Nanobody design against a carboxymuconolactone decarboxylase-like domain-containing protein

The target was a carboxymuconolactone decarboxylase-like domain-containing protein, with this sequence: MRPKSLNRPSIRSEHMARTPTVTRDRIPEKYREAFDHEVAISKNAMENGPGSVMINSPEMRKRANHLVFYFREESELPQNIQEMVMIMTARAKDCQYIWFAHAARARKEGISDAFVDALRDKKPLPKLQGAEQIVVDYATELFGTNRVSDATFKTAIDHFGALLLTELTTMMGYYSMLALNVNAFEVDVPTGGEAPLLV

The starting nanobody, numbered sequentially along its chain, was: DVQLVESGGGLVQPGGSLRLSCAASESITDRNVLAWYRQGPGEQRELVAVIFPRNKTNYADSVKGRFTISRDNAKNMVYLLMSNLRPEDTAVYYCNRLYSEPWGQGTQVTVSS

In silico complex, binder last:
Amino acid sequence: MRPKSLNRPSIRSEHMARTPTVTRDRIPEKYREAFDHEVAISKNAMENGPGSVMINSPEMRKRANHLVFYFREESELPQNIQEMVMIMTARAKDCQYIWFAHAARARKEGISDAFVDALRDKKPLPKLQGAEQIVVDYATELFGTNRVSDATFKTAIDHFGALLLTELTTMMGYYSMLALNVNAFEVDVPTGGEAPLLV
Amino acid sequence: DVQLVESGGGLVQPGGSLRLSCAASESITDRNVLAWYRQGPGEQRELVAVIFPRNKTNYADSVKGRFTISRDNAKNMVYLLMSNLRPEDTAVYYCNRLYSEPWGQGTQVTVSS
């Protein structure tokens, strides 16, 4: 008989995620250089977010961060498109942490409040314009069906080209990976800011 | 490829100060994340300071309060001001973009009485 679980989703617990906060002495000596590198970049990497899970494997985390810094420093994907991808991924994976981190920024980058509110609340999505609507159609099909129809793909590839559409698709996968870590390990979500996703 | 050339190292007594410079061959923008690393004799390379967009900074615990990273994007320069130097700060110092390779030649800092 499975006991009734504790009232979840308590997002404000002082309790650690499902695994203890990582400390240097628990990291195999082989990986301590990568651990020290990642901790020196951001102390919060051990305390919250997907990084606090991924630091259990410091070399893997270091390589994952190398990829995300490509998006931050070099990618020509417009920032509003990047934020759209992140919040669509948060919705698709029911990921409160990614939603917390990016919903307000999506509004700031010009994604309409009506759209962000509808996405949060599982309401019919209002129509957007231009590249934003292209991303919504693409991501909705890909997350919903694991495929993209010929018509939707043609519209996306004609607009973004192979380079940027590949980056956009890869970003959907990257943030899905982050969401899986946060969700599976039940990492606490900081408070304040945006209202949480309706799940 | 952006090349980064370090300079400003030298011999200094304990308690002394040095300012290291790093010149980039191409434009540095606020999007770039830049860092100083060091490698002591027989040791692995370690990050000591990093500077993010809007000049947010972070430091290794071993140098916090003694070292200051800064940049001048208009001059394509990154700096490391080192104060209250100790013998354990003896190392070759390297500048790079975060997560980037290859490494430059570095600049030697020797702290000895």

All structures and outcomes here were computed, with designs compared by a predicted interface score, and none was confirmed by experiment.

The first round tested R31Y+V33H in the binder's CDR1. R31 had hydrogen-bonded to the backbone of target F71, R72 and S75 and rested against E73, while V33 had leaned on target F69. The variant was inferior to the starting design by the score. H33 kept the contact with target F69 and hydrogen-bonded to E73, but Y31 only grazed E73, and binder N32, Q44 and N58 each lost a hydrogen bond. These losses may have outweighed the gain, though neither mutation could be blamed alone.

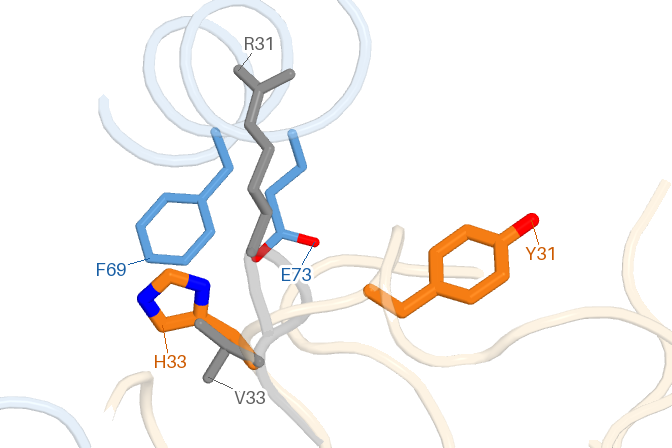
R31Y+V33H near target F69 and E73, with the old binder laid onto the new pose, old side chains in gray, new ones in orange and target residues in blue. In every panel, a dashed line is a polar contact in that particular model; the text counts only contacts that most of the models share.

Round two made R31E+Y99I. In CDR3, Y99 had nestled among target H37, E38, I41, K62, N65, H66 and F69, hydrogen-bonding to E38 and N65 and, through its backbone, to H66. By the score this pair was far inferior, and no reliable pose emerged. Plausibly isoleucine could not fill the space of the ring, or the new glutamate was repelled by target E73.

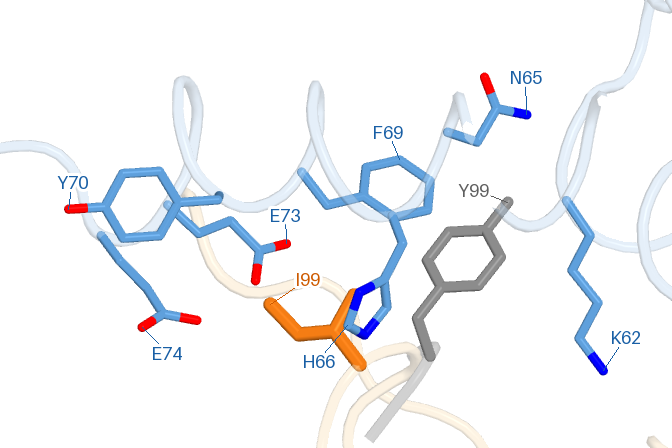
Y99I with target residues including N65, H66 and F69.

Round three, V33S+Y99T, put small hydroxyl side chains in place of the valine on target F69 and the tyrosine in the pocket beside it. The result was inferior by the score. S33 hydrogen-bonded to target E73 but no longer lay against F69, and T99 reached only H66 and F69. The reduced packing at both sites was a likely cost.

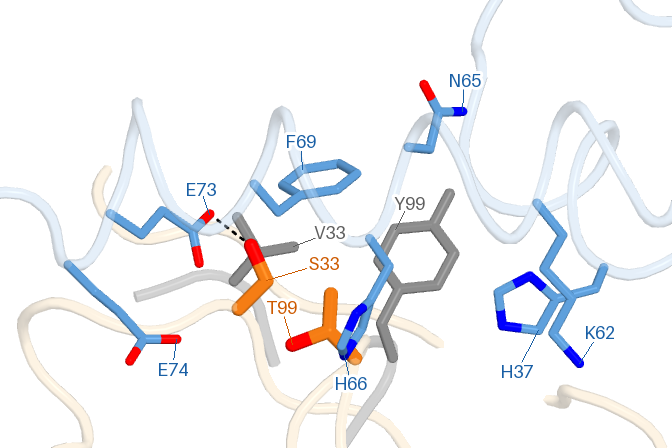
V33S+Y99T with target residues including H66, F69 and E73.

In round four, N32Y replaced a CDR1 asparagine that had hydrogen-bonded to target E73. This proved superior by the score and became the best design so far. Y32 lay against E73 without that hydrogen bond, which suggested that covering the glutamate with a broad ring was worth more here than the small polar contact.

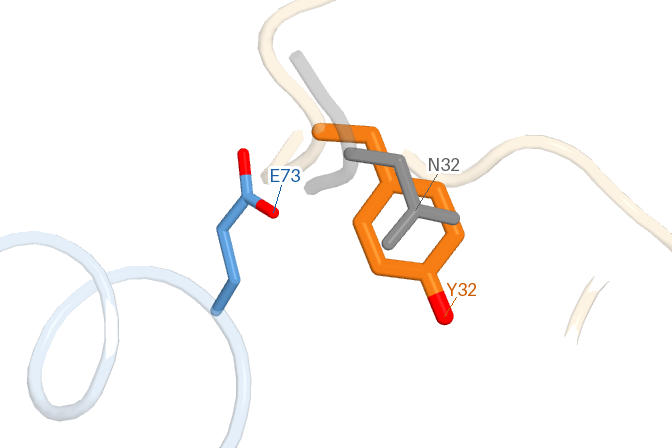
N32Y beside target E73.

Round five added Y99R to the N32Y design, exchanging the ring that sat among target H37, I41, H66 and F69 and hydrogen-bonded to E38. The score placed it far below the best design so far, with no trustworthy pose. Although target E38 offered an opposite charge, the pocket also held K62 and several rings, and probably suited an aromatic side chain better than a flexible cation.

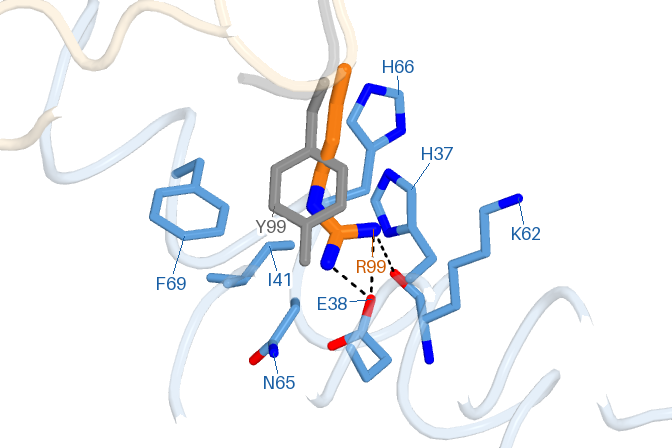
Y99R among target residues including H37, E38, K62 and F69.

Round six tried R31W, where the arginine had bonded to the backbone of target R72 and S75 and touched E73. The two designs were about level by the score, so the arginine stayed. W31 hydrogen-bonded with target R72, and binder L47 gained contact with target I41. That such different side chains fared alike suggested a fairly tolerant position.

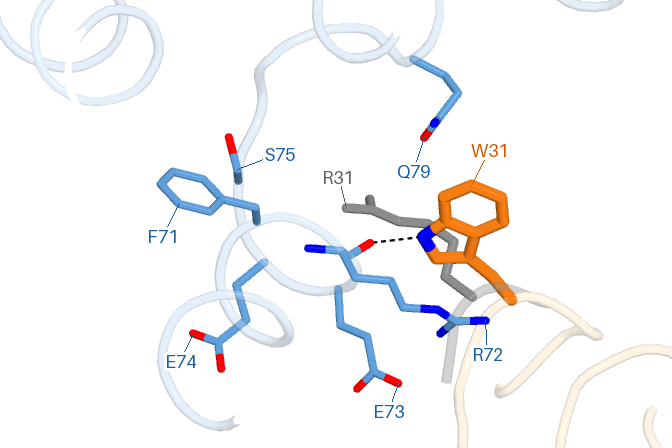
R31W near target R72, E73 and S75.

Round seven removed two hydroxyls with Y59F+Y99F. Y59 in CDR2 had only brushed target A40, while Y99 had filled its pocket and bonded to target E38. The pair was superior by the score and joined N32Y in the best design so far. F59 still only brushed A40. F99 lost its contacts with target E38 and K62 but stayed against H37, I41, N65, H66 and F69, keeping the backbone bond to H66. The hydroxyl at 99 thus seemed dispensable, although the contacts did not explain the gain.

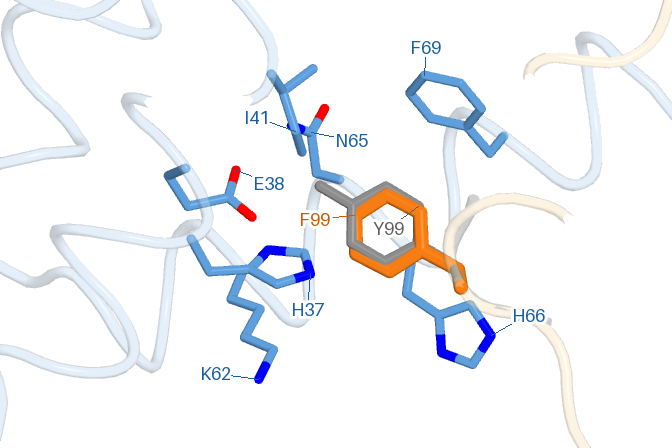
Y99F among target residues including H37, E38, H66 and F69.

Round eight returned to CDR1 with Y32L+V33T. Y32 had covered target E73, and V33 had touched F69 while bonding to E73 through its backbone. This variant was inferior by the score. T33 added a side-chain hydrogen bond to E73, and binder F52 gained packing, but L32 scarcely reached E73, and binder L47 and N58 lost contacts at target A40 and V39, respectively. Losing the ring at 32 was a plausible cause, though it was not isolated.

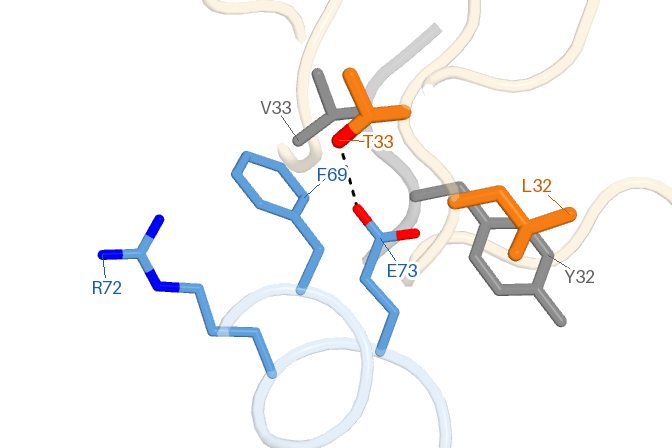
Y32L+V33T near target F69, R72 and E73.

In round nine, L98M changed the CDR3 leucine that lay against target I41 and F69. Methionine came out inferior by the score. It touched the same residues, and binder F52 gained contact with I41, so the contacts offered no clear explanation. The branched, less flexible leucine may simply have fitted this hydrophobic patch better.

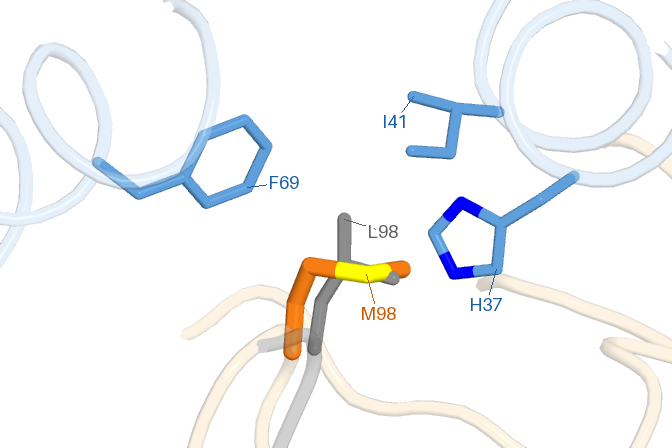
L98M beside target H37, I41 and F69.

Round ten combined R31K+V33T. R31 by then bonded to the backbone of target E73, and V33 still had its F69 contact and backbone bond to E73. By the score the combination was superior, and both mutations were carried forward. K31 hardly met E73, and binder R97 lost a salt bridge to it, but T33 kept the valine's contacts and added a hydrogen bond to E73, while binder F52 settled onto target F69. Threonine, shaped like valine but bearing a hydroxyl, plausibly suited a spot between a ring and a carboxylate, though its share of the gain was not separated from the lysine's.

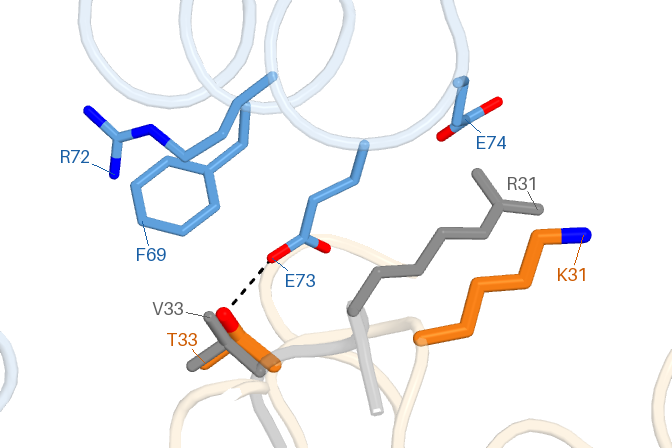
R31K+V33T near target F69, R72, E73 and E74.

Round eleven made F52N+L98Q, introducing amides where F52 in CDR2 had touched target F69 and L98 had touched both I41 and F69. The variant was far inferior by the score and could not be placed with confidence. Putting polar groups against this hydrophobic surface was the likely problem, whichever mutation mattered more.

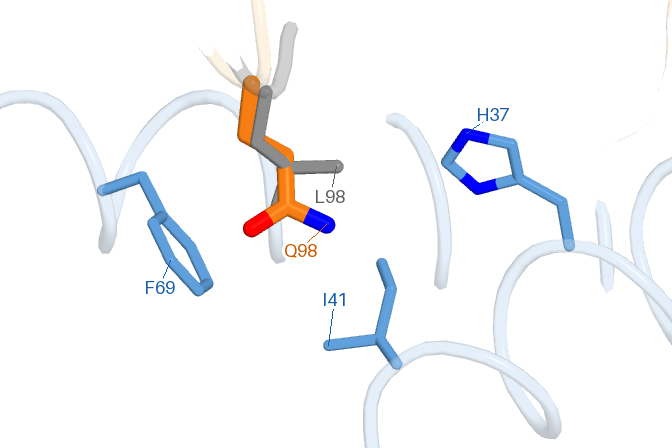
L98Q near target H37, I41 and F69, with the variant laid onto the earlier design's pose.

Round twelve tested T33I alone, at the threonine that touched target F69 and bonded to E73 through both backbone and side chain. The score fell a long way, leaving isoleucine far inferior. I33 pressed against F69 and E73 but made neither hydrogen bond. Since valine had kept the backbone bond, the extra bulk probably disturbed the loop's approach to E73, beyond the simple loss of a hydroxyl.

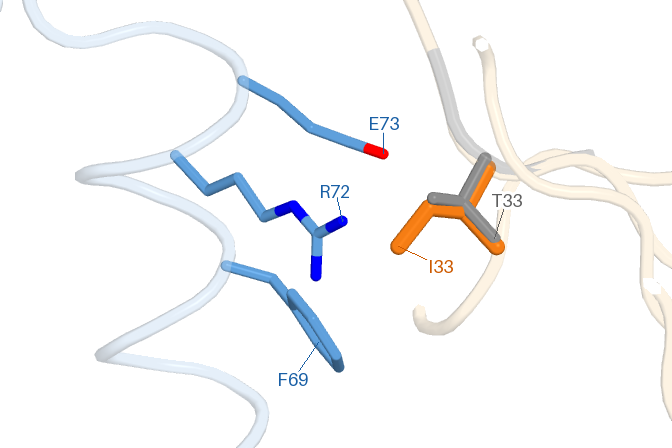
T33I beside target F69, R72 and E73.

Round thirteen paired T33V+R97K, altering that same threonine and a CDR3 arginine that now formed a salt bridge with target E74. It was inferior by the score. K97 preserved the bridge, whereas V33 lacked the side-chain bond to target E73 and binder F52 lost contact with target F69. This fitted a useful role for the threonine hydroxyl, without ruling out a cost from the lysine.

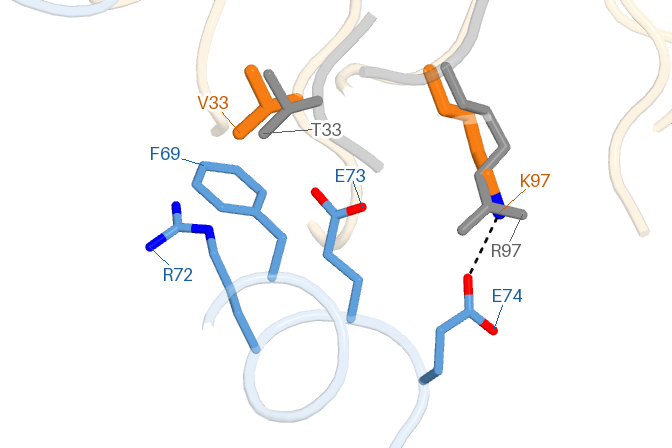
T33V+R97K near target F69, E73 and E74.

In round fourteen, Y32R+L98W replaced the tyrosine on target E73 and the leucine on target I41 and F69. These mutations gave a design far inferior by the score, with no dependable pose. Tryptophan may have been too large for the leucine's place, and any attraction between the arginine and E73 did not rescue the pair.

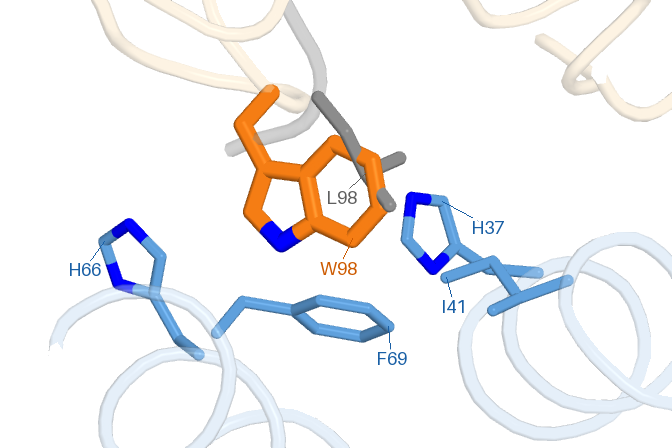
L98W with target H37, I41, H66 and F69.

Round fifteen made the reversion F99Y, at the ring held among target H37, I41, N65, H66 and F69. The score was essentially unchanged, and phenylalanine was retained. Y99 kept those contacts and added hydrogen bonds to target E38 and N65, while binder N58 traded its bonds to the backbone of target V39 and A40 for one to I41. The ring appeared to matter more than its hydroxyl, which also left open whether Y59F had contributed in round seven.

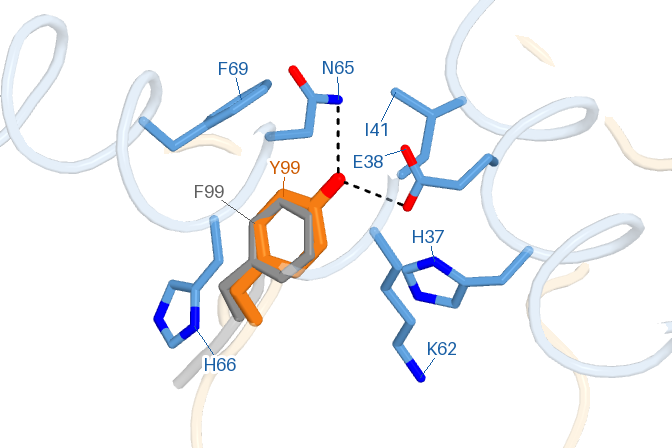
F99Y among target residues including E38, N65, H66 and F69.

Round sixteen, T33H+F99H, placed histidines at the threonine bonded to target E73 and at the phenylalanine in the pocket. Judged by the score it was far inferior, and the predicted pose was unreliable. Histidine may have been too bulky at 33, too small and polar at 99, or both.

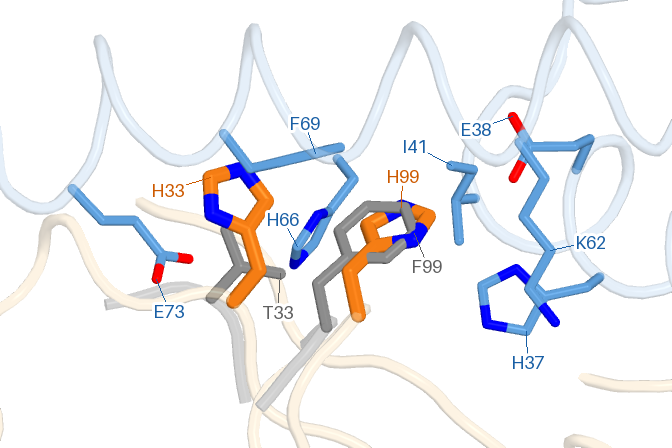
T33H+F99H with target residues including H37, H66, F69 and E73.

Round seventeen restored two starting residues through Y32N+F99Y, changing the ring on target E73 and the ring beside target H66 and F69. The design was inferior by the score. Y99 kept the packing and bonded to target E38, but N32 made only a glancing contact with E73. Binder R97 lost its bridge to target E74, and N58 its bond to target V39. Because F99Y alone had been neutral, the loss pointed to Y32N, in agreement with round four.

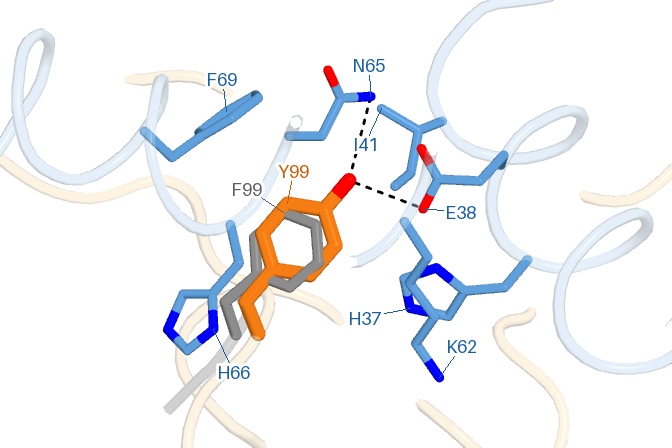
F99Y with target residues including H37, E38, I41 and H66.

Round eighteen tried N58R+L98W. N58 in CDR2 had bonded to the backbone of target V39 and A40 and lain along A40, I41, S42 and K43, while L98 had rested on I41 and F69. The score marked this as far inferior, again without a credible pose. Arginine could have crowded that stretch or been repelled by target K43, but L98W had also been present in round fourteen's drop and might have sufficed.

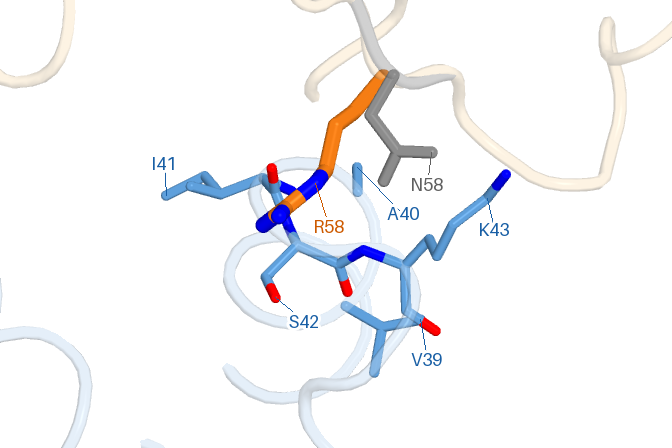
N58R beside target V39, A40, I41, S42 and K43, with the variant laid onto the earlier design's pose.

The best design overall was the one from round ten, carrying R31K+N32Y+V33T+Y59F+Y99F. It was far superior to the start by the score, and its interface was predicted with confidence.

Its sequence was: DVQLVESGGGLVQPGGSLRLSCAASESITDKYTLAWYRQGPGEQRELVAVIFPRNKTNFADSVKGRFTISRDNAKNMVYLLMSNLRPEDTAVYYCNRLFSEPWGQGTQVTVSS

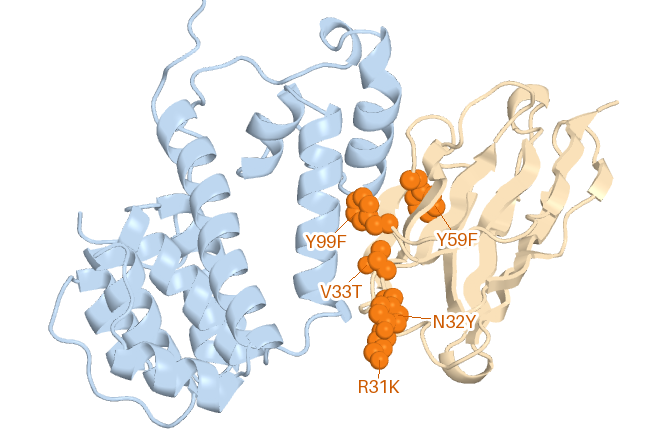
The whole final complex, with the target in pale blue, the binder in pale orange and the side chains that differ from the start as orange spheres.

For this target, the predictions favored a hydrophobic core over I41 and F69. That meant phenylalanine or tyrosine at binder position 99, reaching into the pocket by target H37, N65 and H66, and leucine at 98, with binder L47, V50 and F52 alongside. At target E73 they favored a tyrosine at binder position 32 and a small hydrogen-bonding threonine at 33, while position 31 seemed more tolerant. Around the core, binder R97 paired with target E74 and N58 bonded to the backbone of target V39 and A40. The framework residues Y37 and Q44 bonded to target H37 and E33, respectively, but were never varied.

The clearest things to avoid, each tested alone, were arginine at 99, isoleucine at 33 and, less severely, methionine at 98. Small or polar replacements at 99, polar residues at 52 and 98, tryptophan at 98, arginine at 58 and loss of the ring at 32 were also disfavored, mostly on evidence from paired mutations. Extra hydrogen bonds did not by themselves improve the predicted interface, and seemed to help only where the side chain also preserved the packing.